# A nanobody against a Barwin domain protein from Xylariales

The surface this nanobody covers centres on a cysteine- and tryptophan-bearing loop of a Barwin domain-containing protein from Xylariales, flanked by strand residues and short helical stretches. All structures here are models, and every effect on binding is a computational judgement of the modelled interface, not a measurement.

Target: MFSLTKIVAAVGLVATSAVAFTGDLTHYDAGLGACGWTNTASDMIVALAIAQYGTDANPNNAAVCGKQIAINYNGKTVVAEVVDKCWGCASGDIDVSNAVFSQLTDLGVGRVQVTWDFI

Starting nanobody: QVQLVETGGGLVQAGGSLRLSCAASGRTDGIDIMAWFRQAPGTEREFVALIEWDGSTEYADSVKGRFVISRDNDKNMAYLQMNSLKSEDTAIYYCGAYAGVWNEDLGGPVYEHYWGQGTQVTVSS

Modelled complex:
């Protein structure tokens, strides 16, 4: 005896963040970046560690150039565009413009742990 | 605030080996990552290898399997063992460090990249 066909599609409620990164957030002086663009401290931009940016001899060719990430800290979310690489960043760490960092916490903190993912 | 000095460069035949050393001095207790870059005439400075404080490494594709980076955290040294050298490895090799240094105006650390003066590696055919 049997009365049902309730196939509940697991809704796309898990579409996010199965591969989210955890790492440290720092801030840097923007300028000419590895993607070949010039930015300023007021732009919403990020430099990725080499592990996420890649090691192509021409850094302008990196597939991540121009992609956006969402950065989460203490219930705040900020979006930044990938424009550079940070060779001094450990894998999963990100280095952002002052504009991005200051929306999340005070510049004087210098380094905080965040989560982030590509969007 | 951090000074880096490279040694070990020189002339070597293709297929040979060299080992580069980088000594860090000054404010070294904030050094997170040490790295090697290189620059051939008429090109941009190119990433070669990095090593994190915990020993994790990344390599440029062009040197994987031939070069090995290592570090001695107690001595603030980084090393680049270069094997199976090719003429295209000819370049000036620069040591780099990424370090958090206290900034009085912000009341906290600021993370910056530091460079050495470079050491020439020449691979003859």

Numbering runs sequentially along each chain, with no antibody scheme. Every replacement is in the binder, and each variant is built on and compared with the reference, the best design so far.

At the start, binder A35, F37, H113 and W115 surround target W87, while binder I33 lies on target G88 and C89. To one side, binder D32 and Y111 meet target R111. To the other, binder F47 reaches target I50.

## CDR3 position 98 and the outlying loops

For Y98→K, the predicted binding outcome is a large loss. The CDR3 tyrosine hydrogen-bonds to target T26 and rests against target C86 and G88. With lysine, the model finds no reliable placement for the binder, so there are no new contacts to interpret.

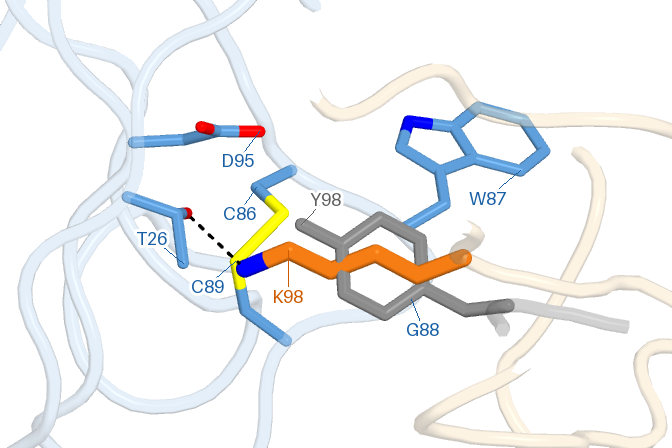
Y98→K near target T26, C86 to C89 and D95, with the old side chain gray, the new one orange and target residues blue. These views use one predicted model apiece and draw its polar contacts as dashes; the text goes by what most predictions agree on, which may be fewer bonds.

In the D54→G/S56→G/D105→E variant, predicted recognition is far poorer than in the reference. None of these residues, in CDR2 and CDR3, holds a steady contact with the target, yet the binding pose becomes uncertain. Contacts do not explain this.

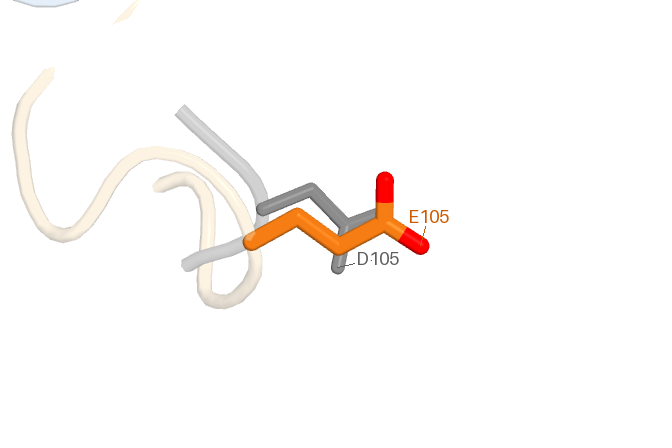
D105→E laid onto the reference pose, with no target residue close enough to draw.

D29→F/D54→G/Y98→K brings a large predicted gain of affinity and becomes the reference. K98 keeps the tyrosine's contacts with target T26, C86 and G88 and adds a salt bridge to target D95, though it also sits near the like-charged target R111. Binder Y111 now reaches target G110, and binder D32 comes near the acidic target D24.

The salt bridge is an appealing explanation, but lysine alone fares badly. It apparently depends on one or both companion replacements, even though binder positions 29 and 54 make no steady contact before or after. The credit belongs to the combination.

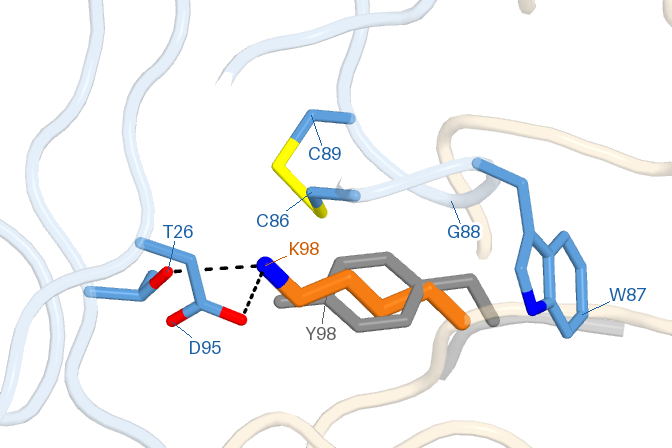
Y98→K beside target T26, C86 to C89 and D95.

## Around target W87 and I50

The computed outcome for E58→A/Y111→F/H113→F is a large loss, with no dependable pose. In the reference, binder E58 only grazes target A51, while binder Y111 covers target T26, G110 and R111. H113 lies against target W87 and hydrogen-bonds to the target G88 backbone. Phenylalanine keeps a ring at both CDR3 sites but lacks their polar side-chain groups, which may matter, although no replacement is isolated.

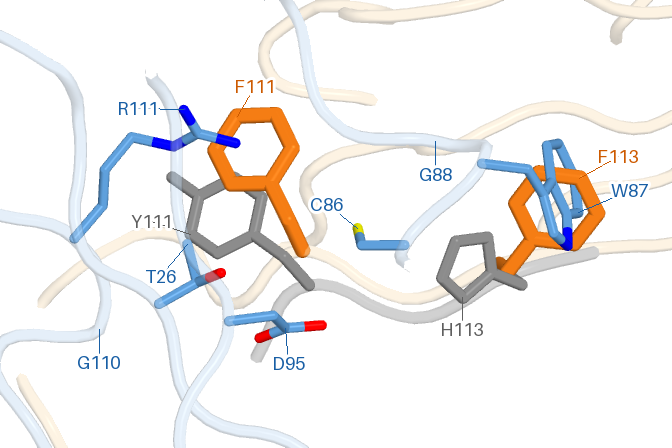
Y111→F and H113→F laid onto the reference pose, near target T26, W87, G88 and R111.

With L50→Y/A97→G, modelled recognition is much weaker and the pose is unresolved. Binder L50, in CDR2, makes a hydrophobic contact with target I50, and binder A97 brushes target W87. Tyrosine may be too bulky, or glycine may loosen the base of CDR3.

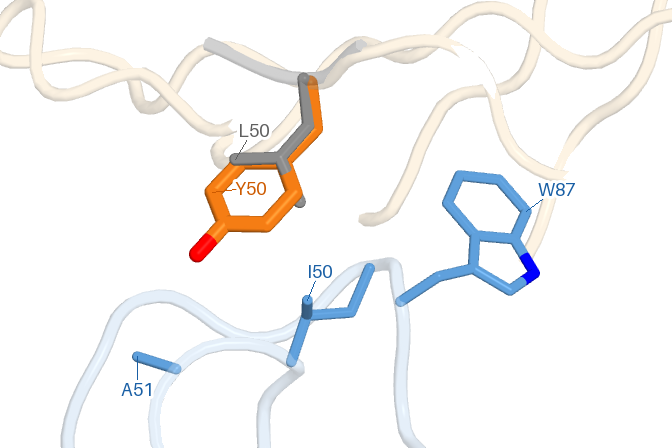
L50→Y laid onto the reference pose, near target I50, A51 and W87.

A35→L/A97→K is predicted to cost a great deal of affinity. Both alanines border target W87, and with longer side chains the binder has no convincing placement. They plausibly leave room for the indole ring, which leucine or lysine would crowd.

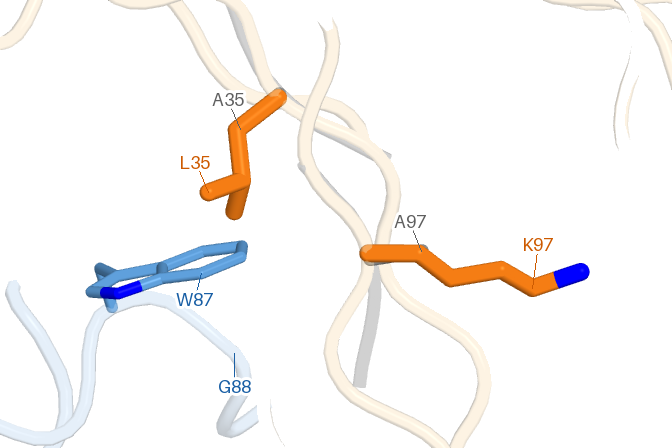
A35→L and A97→K laid onto the reference pose, near target W87 and G88.

## The flanking contacts and the middle of CDR3

For D32→P/L106→E/Y111→R, the expected outcome is a heavy loss, without a trustworthy pose. Binder D32 forms a salt bridge with target R111, despite lying near target D24 and D93, and binder L106 touches target L107. The variant removes that bridge's acid, charges a hydrophobic contact and swaps the tyrosine for a positive residue beside target R111. Any of these could hurt.

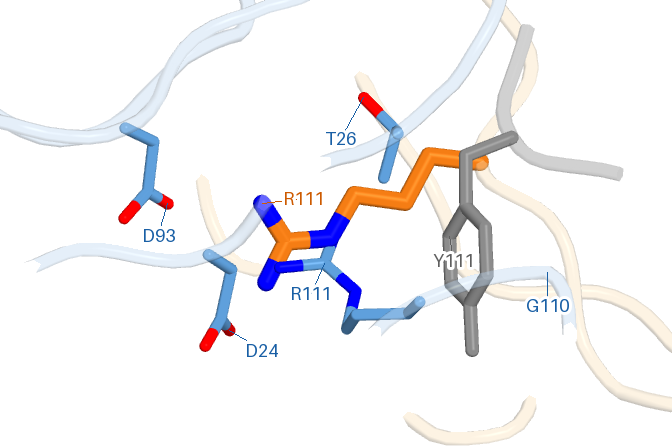
Y111→R laid onto the reference pose, near target D24, T26, D93, G110 and R111.

In E52→F/L106→Y, predicted recognition falls far below the reference and the placement is uncertain. Binder E52, in CDR2, lies against target A90 and hydrogen-bonds to the target S91 backbone, a bond phenylalanine's side chain cannot make. Tyrosine may also fit against target L107 less well than leucine.

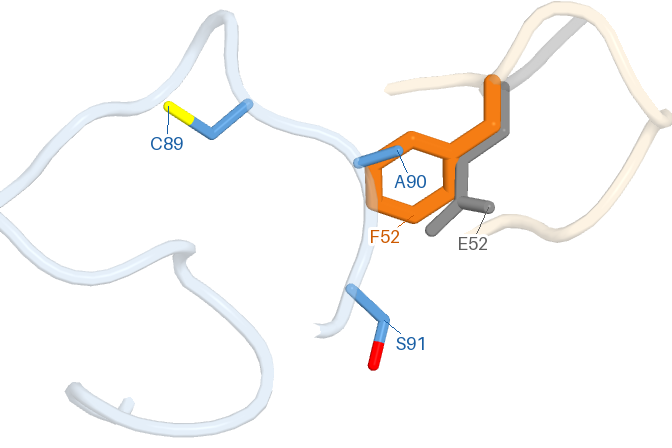
E52→F laid onto the reference pose, near target C89, A90 and S91.

W102→F gives essentially no change in predicted affinity and is not kept. Neither ring engages the target steadily from this CDR3 position. A new contact between binder P109 and target V109 brings no evident benefit.

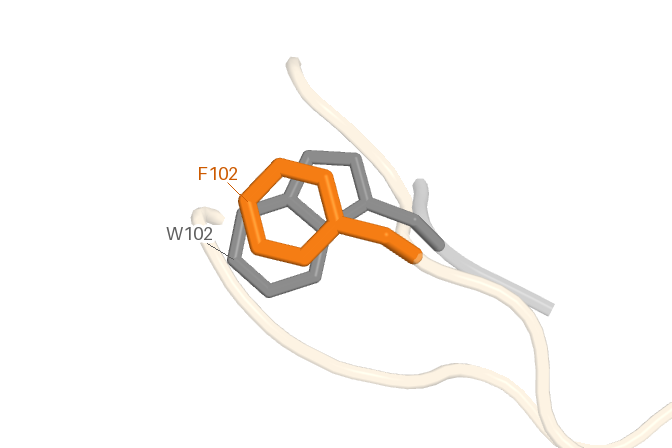
W102→F, with no target residue close enough to draw.

The modelled outcome for Y111→D is a large loss. An acid beside target R111 might seem a natural match, but the pose becomes unreliable. Aspartate probably cannot replace the broad surface that tyrosine lays across target T26, G110 and R111.

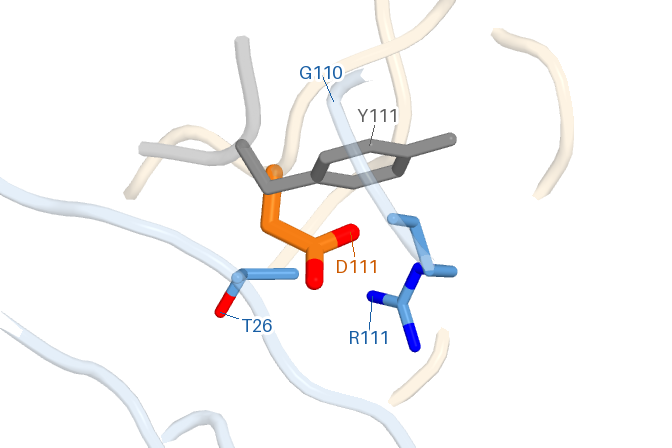
Y111→D laid onto the reference pose, near target T26, G110 and R111.

With G96→P/Y111→H, computed recognition is far poorer, again without a settled pose. Binder G96 lightly touches target W87, and proline would restrict the backbone there. Histidine offers a smaller ring to target T26, G110 and R111. The two effects cannot be separated.

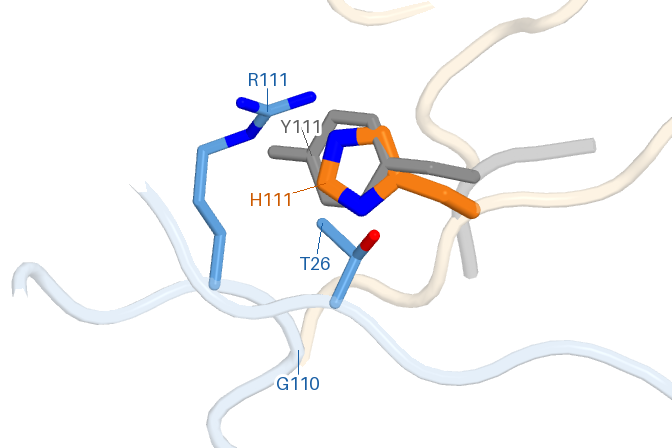
Y111→H near target T26, G110 and R111.

## CDR2 and its surroundings

W53→R/W102→F yields a predicted gain of affinity, and both replacements are carried forward. Since W102→F alone is neutral, the gain seems to need R53 in CDR2, by itself or together with F102. Neither position contacts the target steadily before or after, so the mechanism is unclear.

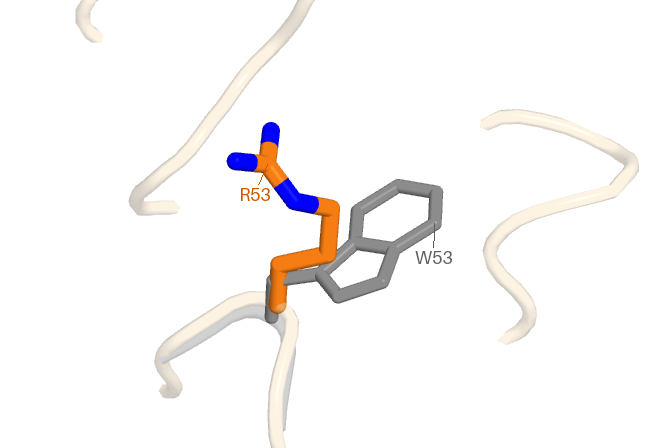
W53→R, with no target residue close enough to draw.

For E58→I, the predicted outcome is a gain, and it becomes the reference. Glutamate only skims target A51, whereas isoleucine settles against both I50 and A51 of that target helix. A branched hydrocarbon likely suits these nonpolar residues better than a carboxylate, which is costly to strip of water.

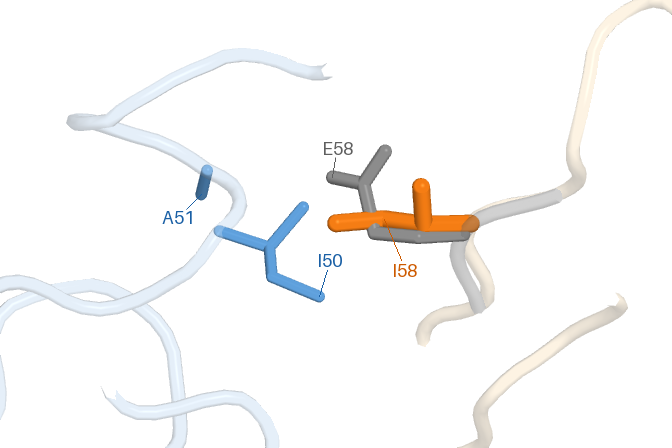
E58→I beside target I50 and A51.

In E52→Y/G108→R, expected recognition is much worse, with no reliable placement. Binder E52, with its hydrogen bond to the target S91 backbone, again gives way to a ring. Binder G108 in CDR3 just grazes target G108, where arginine may not fit. Either could be responsible.

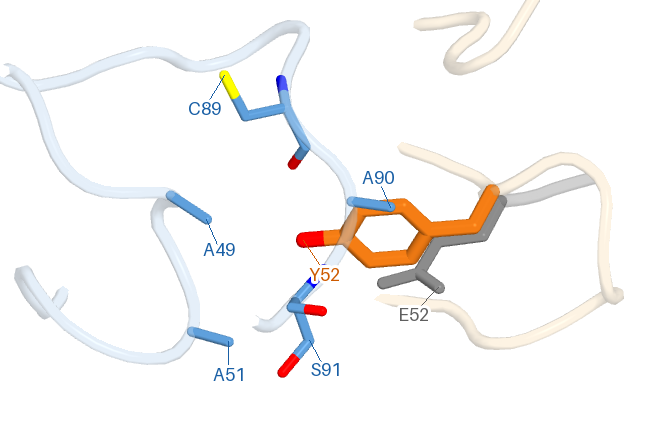
E52→Y laid onto the reference pose, near target A49, A51, C89, A90 and S91.

## The end of CDR3

Y111→F/Y114→F produces a predicted loss of affinity, though a milder one. Binder F111 still covers target T26, G110 and R111, and F114, like the tyrosine, only brushes target W87. Binder K98 ends up near the like-charged target R111, and binder P109 meets target V109. A six-membered ring seems enough to preserve the pose here, while one or both hydroxyls contribute something the contacts do not reveal.

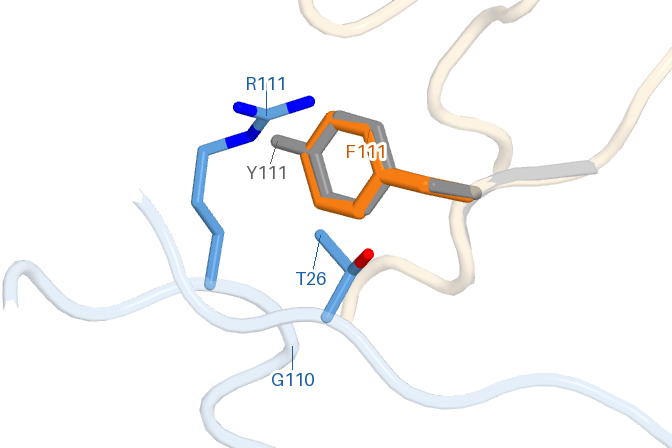
Y111→F beside target T26, G110 and R111.

The computed outcome for Y111→S is a large loss, and the pose is no longer dependable. Serine keeps a hydroxyl but cannot span target T26, G110 and R111. Together with the aspartate result, this suggests that the tyrosine's ring matters.

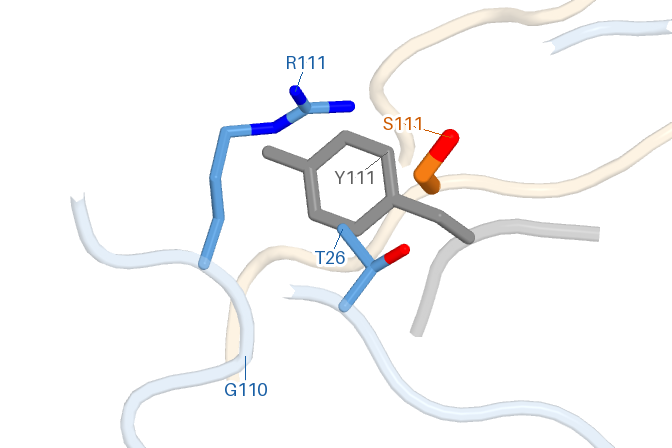
Y111→S laid onto the reference pose, near target T26, G110 and R111.

## What this target wants

The best design carries D29→F/W53→R/D54→G/E58→I/Y98→K/W102→F. Its interface is confidently modelled, and it is predicted to bind far better than the starting nanobody.

Final nanobody: QVQLVETGGGLVQAGGSLRLSCAASGRTFGIDIMAWFRQAPGTEREFVALIERGGSTIYADSVKGRFVISRDNDKNMAYLQMNSLKSEDTAIYYCGAKAGVFNEDLGGPVYEHYWGQGTQVTVSS

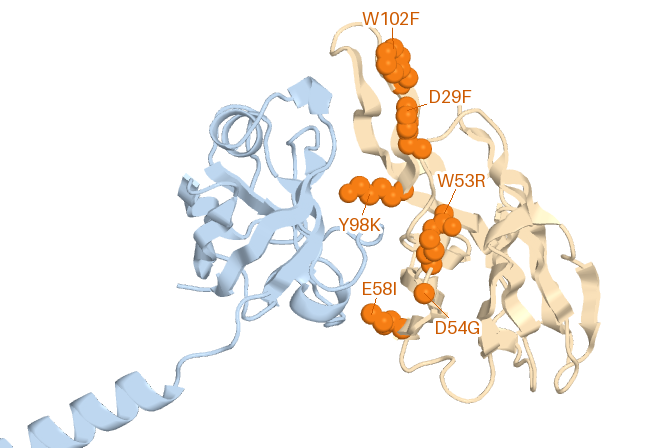
The whole final complex, with the target pale blue, the binder pale orange and side chains that differ from the start as orange spheres.

The predictions favor enclosing target W87 with a small binder A35 and the rings of F37, H113 and W115, while binder I33 covers target G88 to A90. They favor tyrosine at binder 111, across target T26, G110 and R111, and hydrophobic side chains facing target I50 and A51: binder F47, L50 and the added I58. Binder L106 keeps its nonpolar contact with target L107.

The favored polar contacts are binder D32 with target R111, binder E52 and H113 with the target loop's backbone, and binder K98 with target T26 and D95. That lysine is favored only alongside F29 and G54, so keep them together, and retain R53 with F102 despite their lack of steady contacts.

The clearest thing to avoid is a small polar residue at binder 111. Added bulk beside target W87 and rings at binder 52 also look unfavorable, though that evidence comes only from combined replacements.